The target, a mechanosensitive ion channel MscS domain-containing protein from an uncultured Caudovirales phage (possibly just one domain): MLNLTDIRSTIISGHLSNEELDTLQTAITFARNQIAKRNTRSFIKGDTVKFTSNRNGVEHRGTVEKVGIKNIVVRTHVGLYRVPANMIEGY

The starting binder, an antibody Fv: VH: EVQLVESGGGLVQPGGSLRLSCAASGFTISNADMHWVRQAPGKGLEWVAYIDVDEGDTYYADSVKGRFTISADTSKNTAYLQMNSLRAEDTAVYYCARQLFKYDRVVYLIVGLGYWGQGTLVTVSS VL: DIQMTQSPSSLSASVGDRVTITCRASQSIGNSVAWYQQKPGKAPKLLIYSANKLQSGVPSRFSGSRSGTDFTLTISSLQPEDFATYYCQQLSYSGSTFGQGTKVEIK

Modelled complex:
Amino acid sequence: MLNLTDIRSTIISGHLSNEELDTLQTAITFARNQIAKRNTRSFIKGDTVKFTSNRNGVEHRGTVEKVGIKNIVVRTHVGLYRVPANMIEGY
Amino acid sequence: EVQLVESGGGLVQPGGSLRLSCAASGFTISNADMHWVRQAPGKGLEWVAYIDVDEGDTYYADSVKGRFTISADTSKNTAYLQMNSLRAEDTAVYYCARQLFKYDRVVYLIVGLGYWGQGTLVTVSS
Amino acid sequence: DIQMTQSPSSLSASVGDRVTITCRASQSIGNSVAWYQQKPGKAPKLLIYSANKLQSGVPSRFSGSRSGTDFTLTISSLQPEDFATYYCQQLSYSGSTFGQGTKVEIK
Repeated sequence: MLNLTDIRSTIISGHLSNEELDTLQTAITFARNQIAKRNTRSFIKGDTVKFTSNRNGVEHRGTVEKVGIKNIVVRTHVGLYRVPANMIEGY
Repeated sequence: EVQLVESGGGLVQPGGSLRLSCAASGFTISNADMHWVRQAPGKGLEWVAYIDVDEGDTYYADSVKGRFTISADTSKNTAYLQMNSLRAEDTAVYYCARQLFKYDRVVYLIVGLGYWGQGTLVTVSS
Repeated sequence: DIQMTQSPSSLSASVGDRVTITCRASQSIGNSVAWYQQKPGKAPKLLIYSANKLQSGVPSRFSGSRSGTDFTLTISSLQPEDFATYYCQQLSYSGSTFGQGTKVEIK
């Protein structure tokens, strides 16, 4: 059974071809899109949600303002954020 | 340099139609949020419509819903406002504007309307 | 739909004066407000976003604040180029609205 450490070590090893790396990137993109599709089906305007900005790890909390195809707009006390739908979590 | 140039304004009779264009340069509208804002002579600003060009989402002020249609043609880098069933109260300078964002890697704080055209006058009169 | 009630509709002021303009939202909107300056015959210019953040290139004499549903634009020391009309805007994906505007005139 593979674990994340072994997967990461394989990717950074330099032994994968560009074609193999492209295949992995395509799989990751697909998986993120599936999370986004689940979220756009699950959340509606007014739902309480959170998301984390990866740059500083800041957690934002707010309410869903709009559910798009790829993105969810969240109203926070700071303002409106457009957020990739895969990054939205309930709380 | 970002520029927005509106065109297509003019004199039209009540009940008529007119199509406004907003030609963009210095950026590609395919990922932009574009807005129309109007200002009647001597009056304040009134938001009219927006389009999220990437997702195709549109929204309209109640005063124009059902009569106006916002659209975009990414091959021409141009946004449009189709105005049907025009009324005297639609007389205004029409601005197109681009929404700004503050980018934090993959999330975007919505800022406001940072780029504006110079406007095009629509006069609805008998 | 969220209404923005802006006051005053006009004011007269001298260079160097502190000027305060207020908008009230009809419901809670957090900091989702922008402020604009418009001079005659020109398109509006964005000044403030997120209620209290200064847009790039805007002089530091401009500031914004929020208390509940009340929003304030302040010009700490009015300059000759600041005679203009000012608008607040609430940001919403269900329909944005502007305040009615405040004309700042020379005394």

The site covers target strands and loops between Phe51 and Pro84, plus helical Met87, and mixes basic side chains with hydrophobic ones. Numbering runs sequentially along each chain, not by an antibody scheme. All structures and binding effects here are computed, not measured. Each trial modifies the parent sequence, meaning the best design so far.

Consider asparagine in place of heavy-chain Asp33 and tyrosine in place of heavy-chain Asp57, which form salt bridges with target Arg82 and Lys66 respectively. Does this raise, lower or preserve binding? The prediction is that it lowers it. Asn33 has no steady contact, while Tyr57 rests against target Lys66 and Gly68. Losing acids beside basic residues may be the cost.

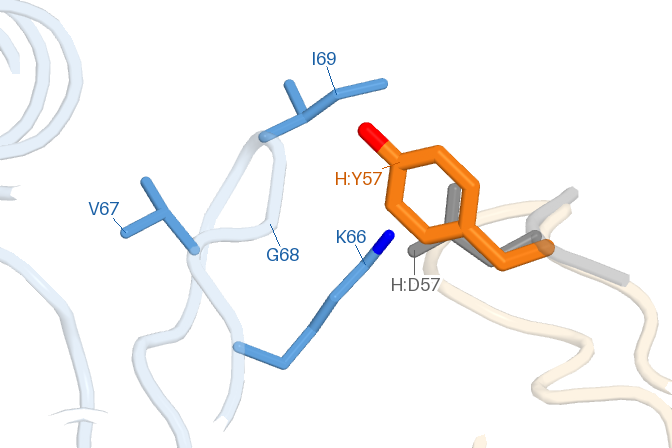
Tyrosine (orange) in place of heavy-chain Asp57 (gray), with target Lys66 to Ile69 (blue). Here and below, any dashes link polar atoms that lie close in one sampled model; the text counts only contacts that most of the models share.

Heavy-chain Asp33 pairs with target Arg82, heavy-chain Tyr108 bonds backbone to backbone with it, and light-chain Leu91's backbone bonds to target Arg75. Are methionine, phenylalanine and arginine, respectively, positive, negative or null for affinity? Null, by prediction, so the parent sequence stays. Phe108 keeps the backbone bond, while Met33 and Arg91 only graze the target. Heavy-chain Asp54 now pairs with Arg82, perhaps compensating.

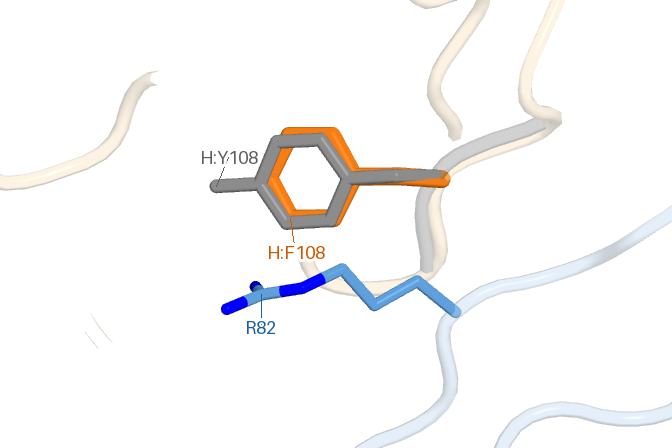
Phenylalanine in place of heavy-chain Tyr108, with target Arg82.

Rank serine in place of heavy-chain Glu55, plus tyrosine in place of heavy-chain Val107, against the parent sequence. Glu55 hydrogen-bonds to the target backbone from Ile69 to Asn71; Val107 nestles among target Phe51, Tyr81, Val83 and Met87. Which binds more strongly? The parent sequence, by a wide predicted margin. The variant cannot be placed reliably. Serine may be too short, or tyrosine too bulky.

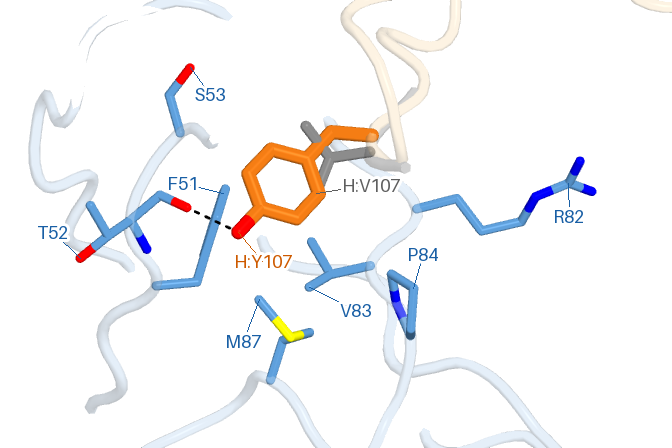
Tyrosine in place of heavy-chain Val107, with target Phe51, Val83 and Met87.

Heavy-chain Leu109 lies against target Gly79 and Tyr81, light-chain Ser32 bonds to target Arg75, and light-chain Tyr93 covers target Glu65, Lys66, Val73 and Leu80. Weaker or stronger: the binder with tyrosine, glycine and tryptophan, respectively? Much weaker, as modelled. No dependable arrangement emerges, so contacts cannot identify the cause.

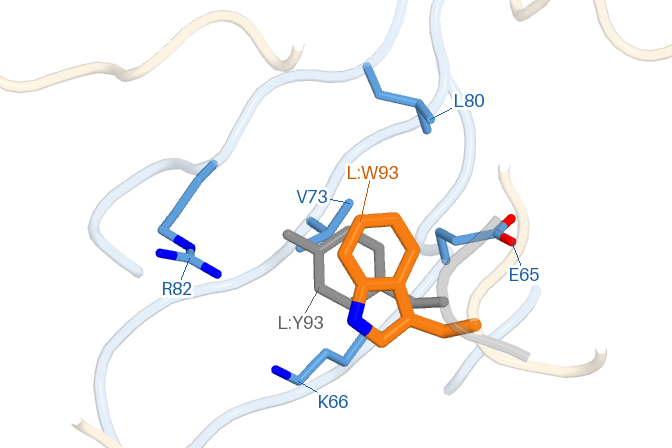
Tryptophan in place of light-chain Tyr93, with target Glu65, Lys66, Val73 and Leu80.

Light-chain Ser50 bonds to target Val78's backbone, and light-chain Ser94 brushes target Lys45 and Glu65. With arginine and aspartate in their respective places, does the binder hold on as well? No, it is expected to hold less well. Arg50 loses the bond. Asp94 gains a salt bridge with Lys45, but repulsion from Glu65 may offset it.

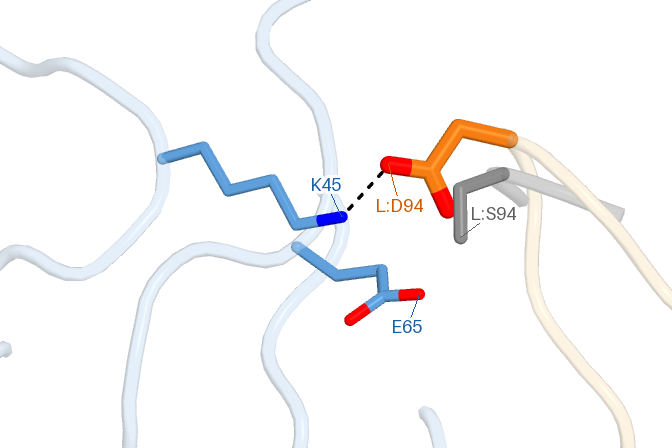
Aspartate in place of light-chain Ser94, with target Lys45 and Glu65.

Consider valine in place of light-chain Ile29, isoleucine in place of light-chain Ser32 and alanine in place of light-chain Ser92. The first two bond to target Arg75 (Ile29 through its backbone), the third to target Glu65. What happens to binding? It falls sharply in the prediction. The complex is too uncertain to interpret, though removing the serine hydroxyls is a plausible cause.

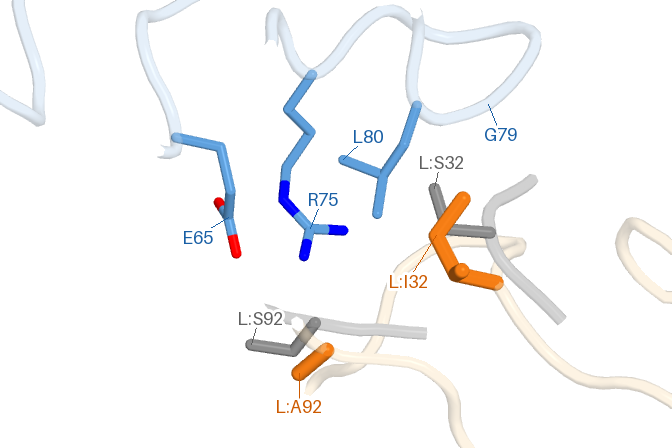
Isoleucine and alanine in place of light-chain Ser32 and Ser92, with target Glu65 and Arg75.

Rate glutamine in place of heavy-chain Tyr108, with alanine in place of light-chain Ser50. The old residues bond to the backbones of target Arg82 and Val78. Positive, negative or null? Predicted positive, and both replacements enter the parent sequence. Gln108 keeps the backbone pairing and adds hydrogen bonding and packing with Arg82, which probably outweighs the bond Ala50 gives up.

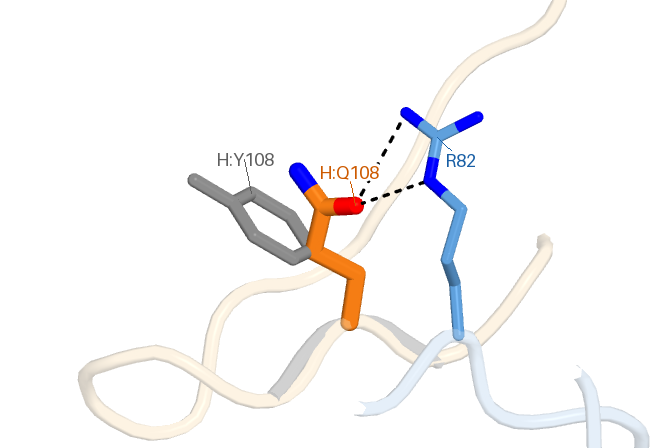
Glutamine in place of heavy-chain Tyr108, with target Arg82.

Heavy-chain Tyr103 has no steady contact, heavy-chain Val106 leans on target Pro84 and Met87, and light-chain Gly30 skims target Thr76 and His77. Which ranks higher, the parent sequence or a variant with aspartate, glycine and glutamate, respectively? The variant is computed to bind more strongly, and all three are carried forward. Glu30 lies along target Arg75 to His77, while Asp103 and Gly106 make little or no contact. Heavy-chain Arg105 gains a backbone bond to target Asn54. Added acidity may suit this basic surface, though no replacement is isolated.

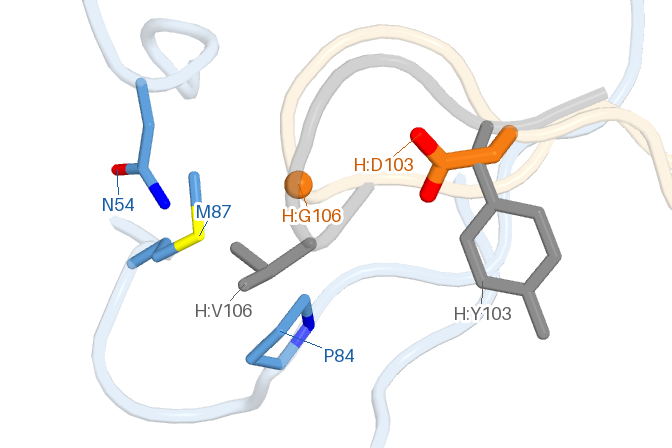
Glycine and aspartate in place of heavy-chain Val106 and Tyr103, with target Asn54, Pro84 and Met87.

Heavy-chain Asp54 pairs with target Lys70, and heavy-chain Glu55 grips that loop's backbone. Weaker or stronger with tryptophan and lysine, respectively? Weaker, says the prediction. Trp54 hardly reaches the loop. Lys55 bonds to target Val67's backbone instead and sits near target Lys66, where like charges probably repel.

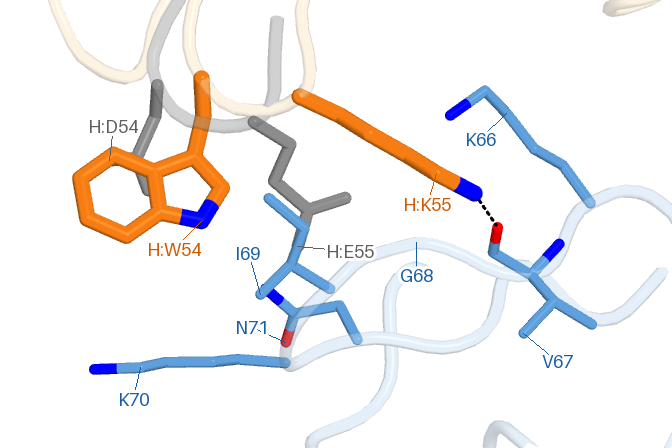
Tryptophan and lysine in place of heavy-chain Asp54 and Glu55, with target Lys66 to Asn71.

Heavy-chain Gly106 grazes target Asn54, Pro84 and Met87, and light-chain Ser92 bonds to target Glu65. With alanine and valine, respectively, does the binder hold as well? No, its predicted grip is far poorer. Val92 cannot make the bond, and heavy-chain Arg105 loses its link to target Asn54. The missing hydroxyl or a shifted loop could be responsible.

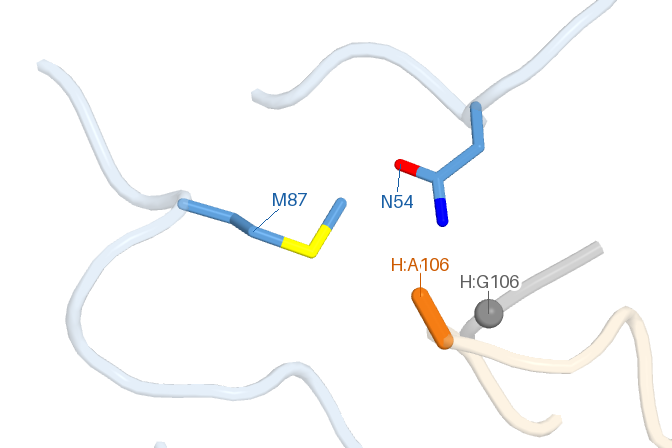
Alanine in place of heavy-chain Gly106, with target Asn54 and Met87.

Consider tyrosine in place of heavy-chain Glu55, leucine in place of heavy-chain Arg105 and threonine in place of heavy-chain Ile110. Glu55 holds the target's Ile69 loop, Arg105 pairs with target Asn54's backbone, and Ile110 contacts target Val73 and Leu80. Is binding raised, lowered or preserved? Lowered, as computed. Leu105 and Thr110 keep their backbone bonds, but Thr110 leaves Val73 and Tyr55 merely rests on Ile69. The lost glutamate bonds are a likely contributor.

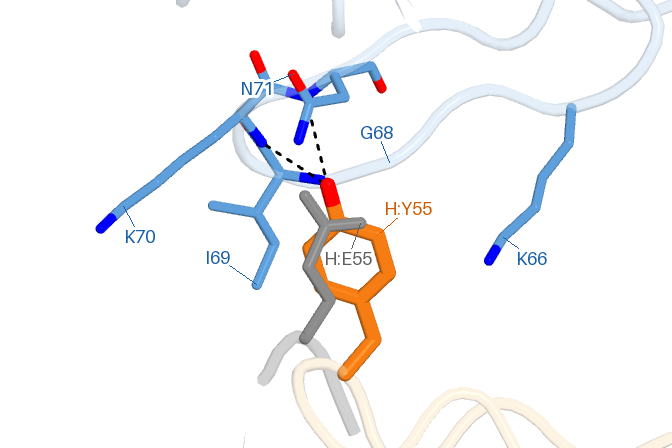
Tyrosine in place of heavy-chain Glu55, with target Lys66 and Gly68 to Asn71.

Rate asparagine in place of heavy-chain Asp54, the partner of target Lys70, with phenylalanine in place of light-chain Tyr93, which covers target Glu65, Lys66 and Val73. Positive, negative or null? Predicted null, and neither is kept. Phe93 retains those contacts and Asn54 loses the salt bridge, suggesting that the hydroxyl and this charge are dispensable.

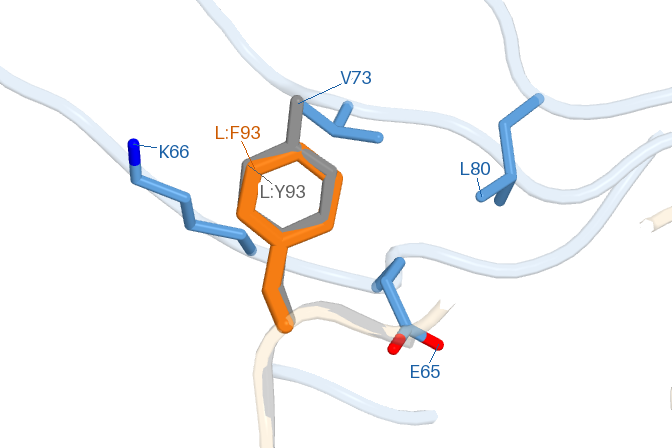
Phenylalanine in place of light-chain Tyr93, with target Glu65, Lys66 and Val73.

Rank phenylalanine in place of heavy-chain Ile110, plus serine in place of light-chain Ala50, against the parent sequence. Ile110 touches target Val73 and Leu80; Ala50 just brushes target Val78. Which binds more strongly? The variant, by prediction, and it becomes the parent sequence. Phe110 spreads across target Leu80, Tyr81 and Arg82, and Ser50 restores the bond to Val78's backbone. Either could help.

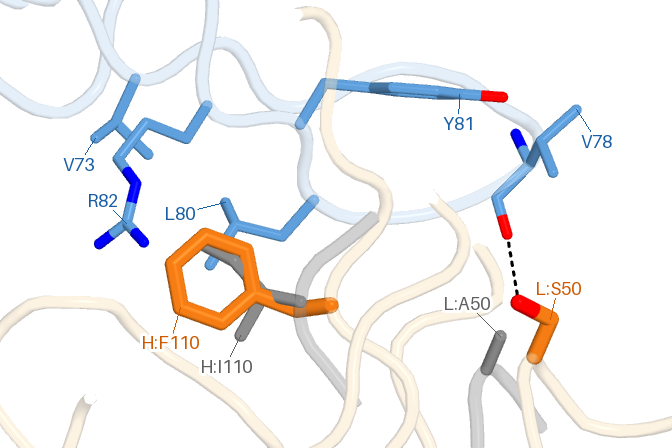
Phenylalanine in place of heavy-chain Ile110 and serine in place of light-chain Ala50, with target Val78 and Leu80 to Arg82.

Heavy-chain Leu109 and Phe110 together cover target Val78 to Arg82, and light-chain Glu30 bonds to target His77. Weaker or stronger with alanine, leucine and glutamine, respectively? Far weaker, as modelled. Ala109 reaches only Tyr81 and Gln30 loses the bond, while Leu110 keeps the same partners. Thinner hydrophobic packing may contribute.

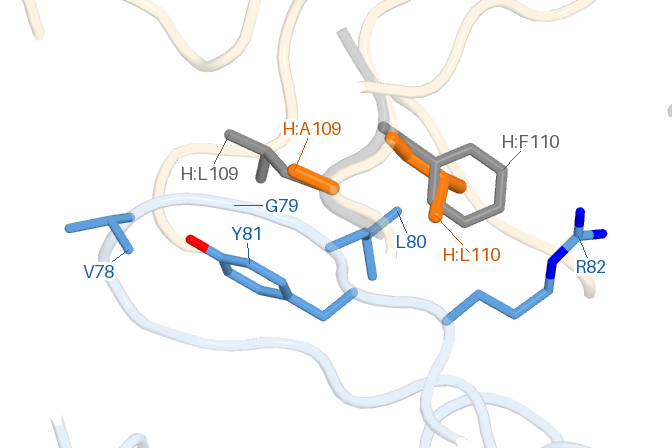
Alanine and leucine in place of heavy-chain Leu109 and Phe110, with target Val78 to Arg82.

Heavy-chain Glu55 bonds to the target's Ile69 loop, heavy-chain Phe110 spans target Leu80 to Arg82, and light-chain Ser32 bonds to target Arg75. With leucine, leucine and tyrosine, respectively, does the binder hold as well? No, a large loss is predicted. Leu55 only packs, Leu110 retreats to Leu80, and Tyr32 bonds to target Thr76 instead. Salt bridges to Arg82 also vanish, so the damage may be shared.

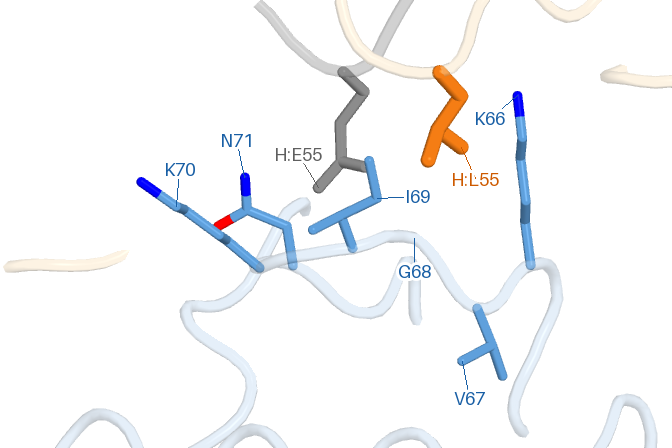
Leucine in place of heavy-chain Glu55, with target Lys66 to Asn71.

Consider tryptophan in place of both heavy-chain Asp33 and Asp52, which pair with target Arg82, and histidine in place of light-chain Asn31, which touches target Val78. Does binding rise, fall or hold? Computed binding falls steeply. Both rings contact target Val73 and His31 bonds to target His77, but these gains apparently cannot make up for leaving Arg82 without its acidic partners.

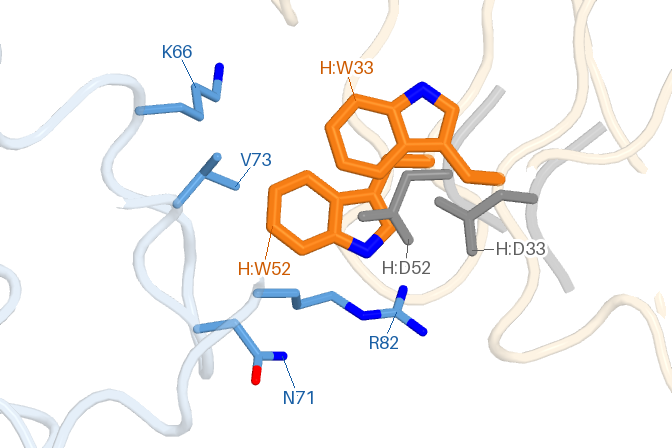
Tryptophan in place of heavy-chain Asp33 and Asp52, with target Asn71, Val73 and Arg82.

Rate asparagine in place of heavy-chain Asp54, paired with target Lys70, alongside tyrosine in place of light-chain Leu91, whose backbone bonds to target Arg75. Positive, negative or null? Null in the prediction, so the parent sequence stands. Asn54 hydrogen-bonds to Lys70, and Tyr91 keeps its bond while reaching target Leu80. Small losses elsewhere may balance this.

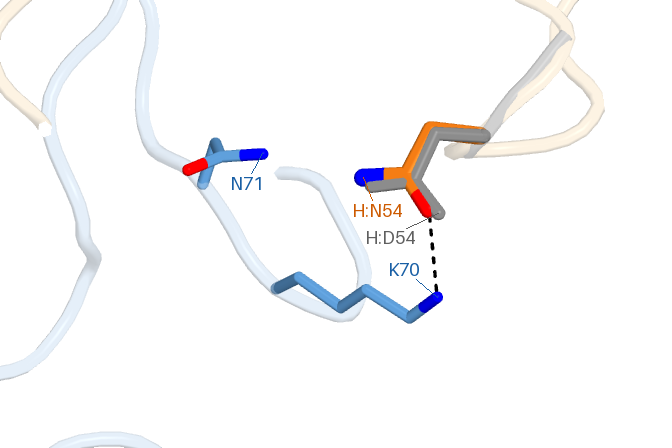
Asparagine in place of heavy-chain Asp54, with target Lys70 and Asn71.

The best design carries heavy-chain Asp103, Gly106, Gln108 and Phe110 with light-chain Glu30, and is predicted to bind far better than the start: VH: EVQLVESGGGLVQPGGSLRLSCAASGFTISNADMHWVRQAPGKGLEWVAYIDVDEGDTYYADSVKGRFTISADTSKNTAYLQMNSLRAEDTAVYYCARQLFKDDRGVQLFVGLGYWGQGTLVTVSS VL: DIQMTQSPSSLSASVGDRVTITCRASQSIENSVAWYQQKPGKAPKLLIYSANKLQSGVPSRFSGSRSGTDFTLTISSLQPEDFATYYCQQLSYSGSTFGQGTKVEIK

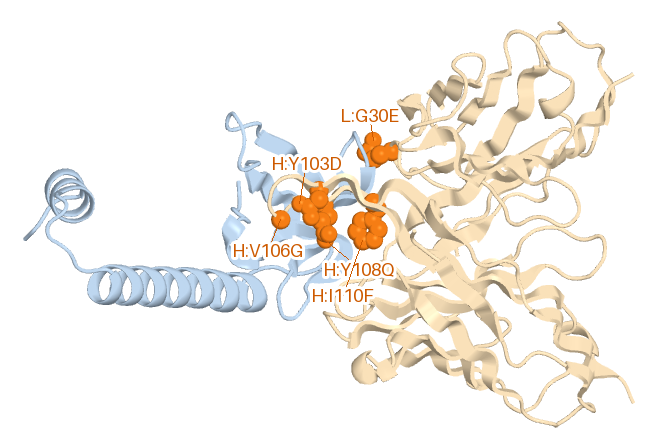
The final complex, with the target pale blue, the binder pale orange and changed side chains as orange spheres.

The predictions favor a heavy-chain loop that pairs backbones with target Leu80 and Arg82, using compact hydrophobic Val107 and Leu109, polar Gln108 and aromatic Phe110. They favor acids facing the basic residues: heavy-chain Asp33 and Asp52 at target Arg82, Asp57 at Lys66, and Glu55 at the Ile69 loop. Heavy-chain position 54 tolerates asparagine. Favored light-chain residues are glutamate at 30, small hydrogen-bonding serines at 32, 50 and 92, and a tyrosine or phenylalanine ring at 93.

They disfavor replacing heavy-chain Glu55 or light-chain Ser32 and Ser92, trading the acids around target Arg82 for bulky rings, and placing like charges together. Because replacements always came in groups, each preference remains an inference.